# Substitutions at the interface between a nanobody and Transfer Agent

The target was Transfer Agent from Hyphomicrobiales.

Target sequence: MANRHRGEIEAVLDGKPHVLCLTLGALAELEAAFGAEDLSALAKRFGEGRLSARDAIRVLGAGLRGAGAVIDDHQVAAMRAEHGAAGFAGIVSELLGATFGGSGG

Starting nanobody sequence: QVQLVETGGGLVQAGGSLRLSCAASGRTSGIIAMAWFRQAPGTEREFVALIYNDGYTKYADSVKGRFVISRDNDKNMAYLQMNSLKSEDTAIYYCGATKYFGLGGGYNPTLYDYWGQGTQVTVSS

Every structure and every effect on binding described here came from computation rather than experiment.

## The CDR2 tyrosines and the CDR3 loop

The first substitution, Tyr56His (numbered sequentially along the chain), was predicted to be detrimental to binding. In the starting design, this CDR2 tyrosine rested against His83 and Ala86 of the target. The mutant could not be placed on the target with confidence, so its contacts were unknown, but the smaller, more polar histidine ring may have covered that patch less well. The starting design remained the current lead.

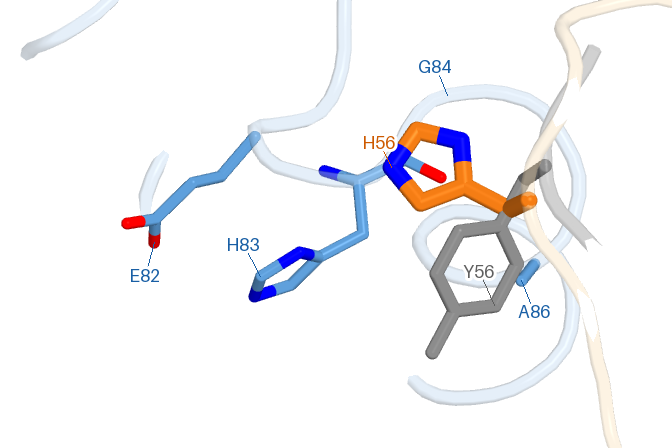
Tyr56His beside target His83 and Ala86, with the old side chain in gray, the new one in orange and target residues in blue. Throughout, dashed lines are the polar contacts of just the one model drawn; only those that persist from model to model count as bonds in the text.

Tyr52Leu and Leu103His, made together, probably impaired binding in the model. Tyr52 of CDR2 had lain against target Ala85 and Ala86. Leu103 of CDR3 had touched target Gly49, Leu51, Val92 and Ser93, while its backbone hydrogen-bonded to Gly49 and Ser93. No reliable arrangement emerged for the mutant. Either the loss of an aromatic face or the introduction of a polar ring among aliphatic side chains could have been responsible.

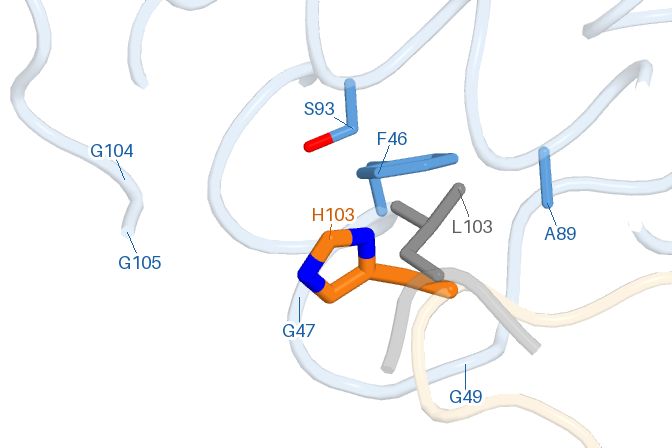
Leu103His with target Phe46, Gly49, Ala89 and Ser93.

The sequence containing Tyr100Thr was predicted to bind more loosely than the current lead. Tyr100 of CDR3 had extended along the target loop formed by Arg50, Leu51 and Ser52. The mutant's position was uncertain, but a short, branched threonine seemed unlikely to span the same stretch.

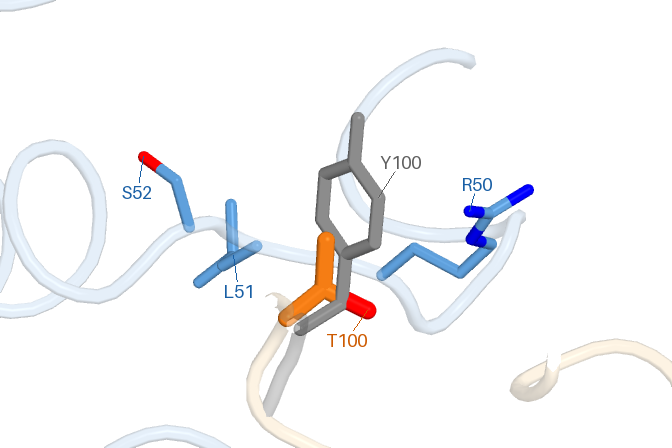
Tyr100Thr beside target Arg50, Leu51 and Ser52.

For Gly104Gln combined with Asp113Trp, both in CDR3, the calculations pointed to a probable loss in affinity. Binder Gly104 had only grazed target Gly49, whereas Asp113 had formed a salt bridge with target Arg50. Tryptophan could not preserve that charge pairing, and glutamine may have restricted a flexible part of the loop. The two effects were not separated, and the complex was not confidently modelled.

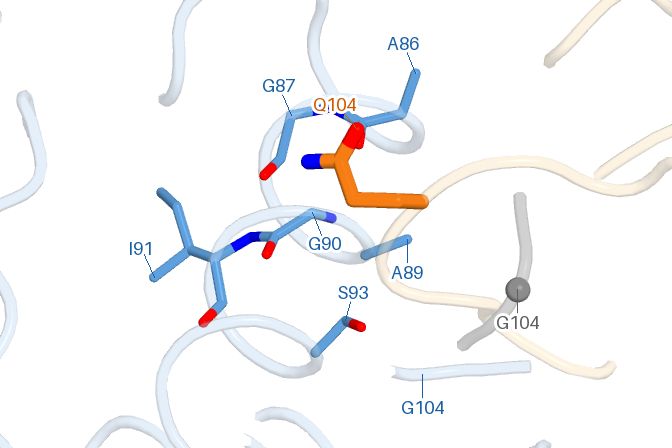
Gly104Gln, laid onto the earlier design's pose, near target Ala89, Gly90 and Ser93.

The computed result of Tyr56Asn was poorer binding. No dependable structure showed what replaced the tyrosine's contacts with target His83 and Ala86. Asparagine, like histidine, could still form hydrogen bonds, which suggested that this ability did not compensate for the loss of a broad, largely nonpolar ring.

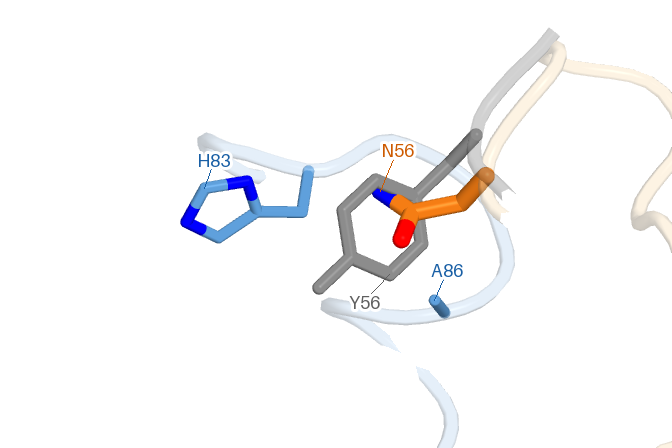
Tyr56Asn with target His83 and Ala86.

Applied together, Tyr56Ser and Phe101Met were predicted to be unfavorable for binding. Phe101 of CDR3 had occupied a hydrophobic patch made of target Ala53, Ala56, Ala85, Phe88 and Ala89, with a main-chain hydrogen bond to target Leu51. Methionine kept the nonpolar character but added flexibility, while serine removed the ring at binder position 56. The mutant's binding mode was unresolved, and neither change could be blamed alone.

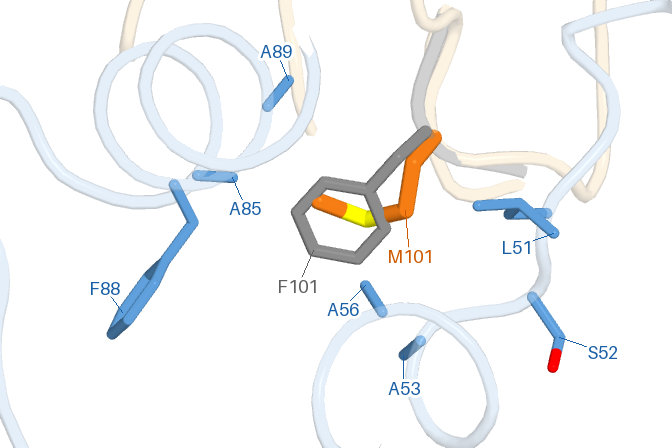
Phe101Met among target Leu51, Ala53, Ala56, Ala85, Phe88 and Ala89.

Tyr56Phe probably made no difference to predicted binding. Phenylalanine met target His83 and Ala86 just as tyrosine had. Set beside the histidine and asparagine mutants, this implied that the six-membered aromatic ring mattered and the hydroxyl was dispensable. The substitution was not carried forward.

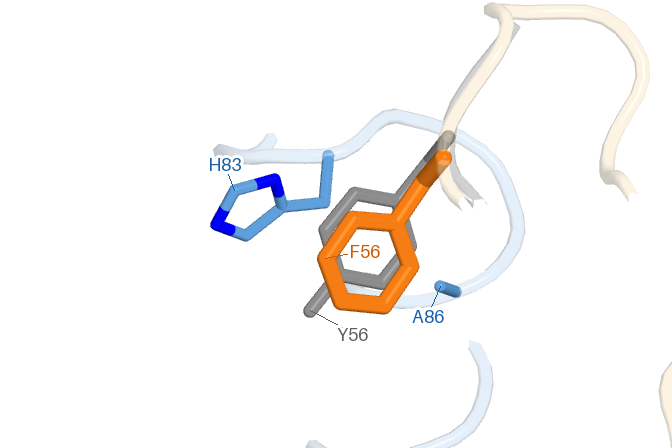
Tyr56Phe with target His83 and Ala86.

## CDR1 and the CDR3 residues along the target loop

The mutant carrying Ile32Tyr and Gly104Asn was expected to bind less tightly. Both original residues were peripheral: Ile32 of CDR1 brushed target Ala53 and Ala85, and binder Gly104 lay at the edge of target Gly49. The mutant yielded no trustworthy placement, and such light contacts did not explain the loss, although larger side chains may have been hard to accommodate.

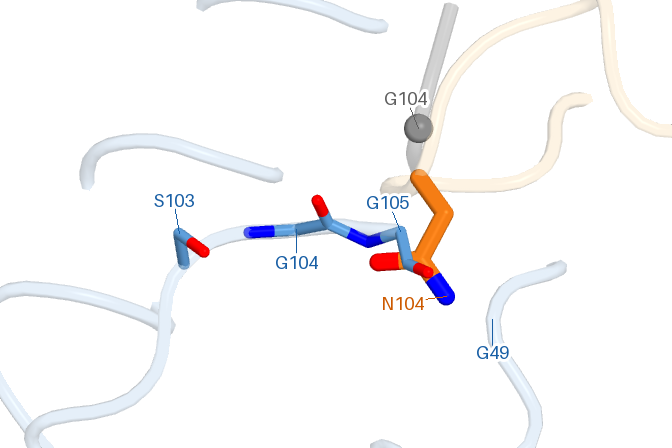
Binder Gly104Asn, superimposed on the earlier design's pose, near Gly49, Ser103, Gly104 and Gly105 of the target.

Leu103Gly with Gly104Thr was best read as a loss in modelled affinity. Glycine removed the side chain from a residue that had contacted target Leu51 and Val92, and threonine put a branched residue where the binder had skimmed target Gly49. The new contacts could not be established. Lost hydrophobic surface and an altered loop shape were both plausible causes.

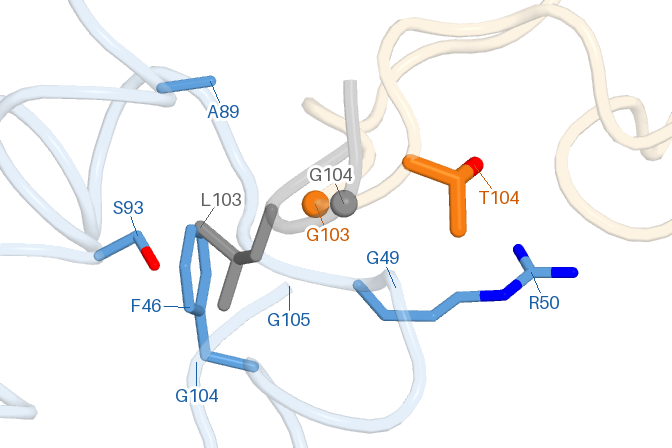
Binder Leu103Gly and Gly104Thr with target Phe46, Gly49, Arg50 and Ser93.

For Tyr100Pro, the prediction was weaker binding, with no well-defined complex. As with threonine, the aromatic surface that had covered target Arg50, Leu51 and Ser52 was gone. Proline may also have strained the backbone next to the hydrogen bond between binder Phe101 and target Leu51.

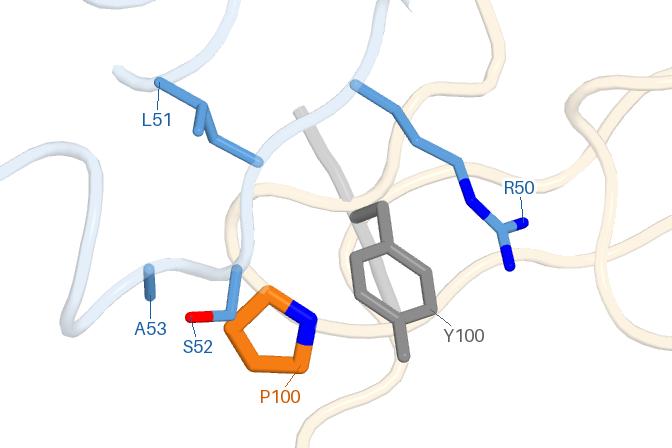
Tyr100Pro, laid onto the earlier design's pose, beside target Arg50, Leu51, Ser52 and Ala53.

In this binder, Lys99Asn was predicted to be neutral. The CDR3 lysine had made only glancing contact with target Ser52 and Ala53, and asparagine retained a similarly light contact with Ser52. Neither the length nor the charge of lysine appeared important, and the starting design was still the current lead.

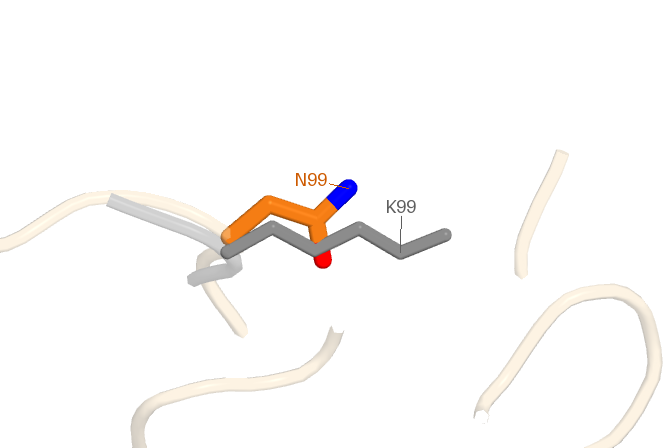
Lys99Asn, with no target residue close enough to be drawn.

Gly102Leu and Leu111Gln, introduced together in CDR3, probably improved binding in the model. Leu102, like the glycine before it, scarcely reached target Gly49 and Ala89. Leu111 had leaned on target Arg50 and hydrogen-bonded to it through its own backbone, whereas Gln111 formed a hydrogen bond to the backbone of target Gly49. Nearby, binder Leu103 gained contact with Arg50, and the backbone hydrogen bond to target Ser93 passed from binder Leu103 to Gly104.

An amide side chain is well suited to the exposed backbone of a loop, but leucine may equally have helped by limiting the flexibility of CDR3. Neither substitution was tested alone, and both were carried forward in the current lead.

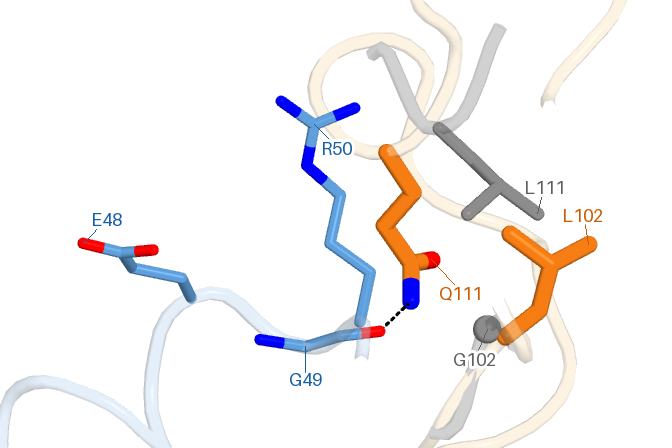
Leu111Gln and Gly102Leu with target Glu48, Gly49 and Arg50.

## The CDR2 edge and the hydrophobic patch

The sequence containing Asn53Asp and Tyr56Arg was predicted to bind far more loosely than the current lead. Binder Asn53 had been in marginal contact with target Ala85, next to where Tyr56 met His83 and Ala86. The mutant could not be positioned reliably. Loss of the ring was consistent with earlier results at position 56, and two new charges beside an alanine-rich surface may have added a desolvation cost.

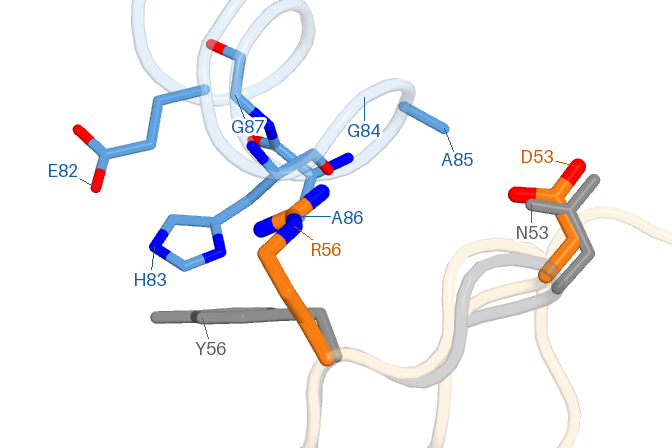
Tyr56Arg and Asn53Asp, superimposed on the earlier design's pose, near target Glu82, His83, Ala85 and Ala86.

For Thr110Ser, the calculations indicated no real difference in affinity. This CDR3 threonine had no persistent contact with the target, and serine only brushed target Arg50. Removing a methyl group at the periphery evidently mattered little, and the current lead kept its threonine.

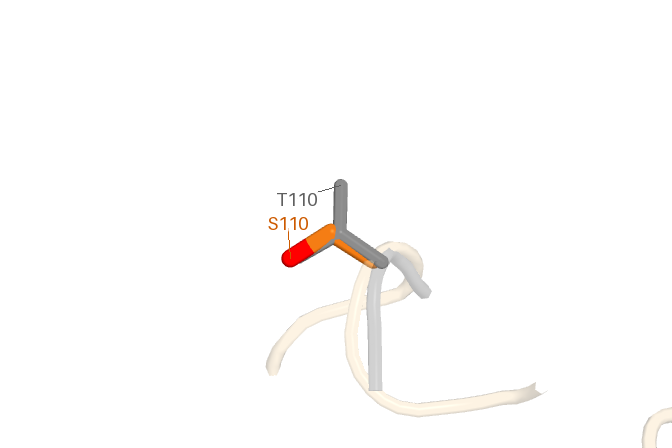
Thr110Ser, with no target residue near enough to be shown.

The computed result of Phe101Leu was improved binding. In the current lead, Phe101 had contacted target Ser52, Ala53, Ala56, Ala85, Phe88 and Ala89. Leucine kept Ala53, Phe88 and Ala89, along with the main-chain hydrogen bond to target Leu51. The reduced footprint did not itself explain the gain. Possibly a compact hydrophobic side chain fitted the patch with less strain than the ring had. The mutant became the current lead.

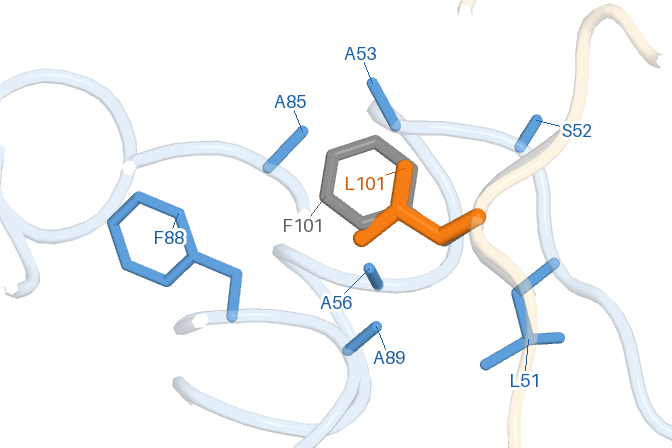
Phe101Leu among target Leu51, Ala53, Ala56, Ala85, Phe88 and Ala89.

Applied to this lead, Tyr52Leu with Asp54Gly was predicted to be strongly detrimental to binding. Binder Tyr52 had covered target Ala85 and Ala86. Asp54, which had hydrogen-bonded to the backbone of target Gly84 in the starting design, by now only grazed His83 and Gly84. No convincing complex was obtained. Both mutants containing Tyr52Leu had fared poorly, suggesting that a flat ring suited the small alanine side chains better than a branched one did.

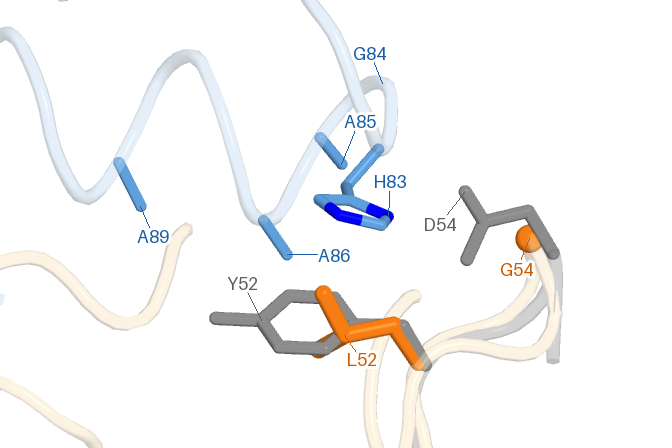
Tyr52Leu and Asp54Gly, laid onto the earlier design's pose, near target His83, Gly84, Ala85 and Ala86.

Asp54Gly paired with Lys58Asn probably strengthened predicted binding. Glycine gave up the aspartate's faint contacts with target His83 and Gly84, and CDR2 position 58 had no lasting contact as either lysine or asparagine. The contacts therefore offered no explanation, although a change in CDR2 conformation was conceivable. The tolerance of Gly54 here pointed toward Tyr52Leu as the liability in the preceding mutant, without proving it. Both Asp54Gly and Lys58Asn were retained.

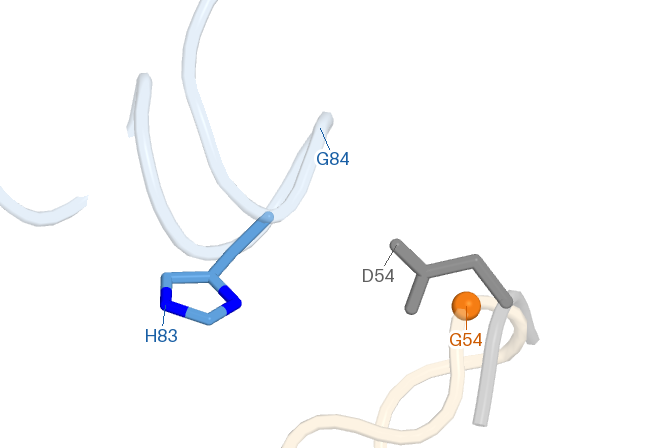
Asp54Gly beside target His83 and Gly84.

## The interface as a whole

The best design carried Asp54Gly, Lys58Asn, Phe101Leu, Gly102Leu and Leu111Gln. It was predicted to bind far better than the starting nanobody, and its interface was modelled with moderate confidence.

Final nanobody sequence: QVQLVETGGGLVQAGGSLRLSCAASGRTSGIIAMAWFRQAPGTEREFVALIYNGGYTNYADSVKGRFVISRDNDKNMAYLQMNSLKSEDTAIYYCGATKYLLLGGGYNPTQYDYWGQGTQVTVSS

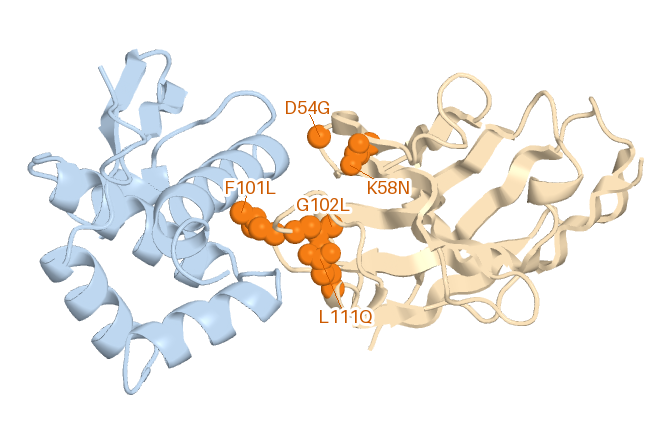
The whole final complex, with the target in pale blue, the binder in pale orange and the side chains that differ from the start as orange spheres.

The predictions favored a CDR3 that followed the target loop from Gly49 to Ser52, with main-chain hydrogen bonds from binder position 101 to Leu51 and from position 103 to Gly49. Leucine at both positions presented nonpolar surface to the adjoining target helices, at Ala53, Phe88, Ala89 and Val92. Binder Tyr100 covered the loop itself, Asp113 paired with target Arg50, and the backbone of Gly104 bonded to target Ser93. Gln111 supplied a polar partner for target Gly49, though its benefit was seen only together with Leu102.

In CDR2, the predictions favored aromatic rings over target His83, Ala85 and Ala86: tyrosine at binder position 52, and either tyrosine or phenylalanine at 56. Gly54 and Asn58 were favored as a pair despite making no steady contact, while positions 99 and 110 tolerated the changes tried.

The clearest changes to avoid were smaller polar residues at binder position 56 and loss of the ring at 100. On the weaker evidence of paired substitutions, the predictions also argued against replacing Tyr52, Leu103 or Asp113, enlarging Ile32 or Gly104, and placing new charges against the target's alanine-rich surface.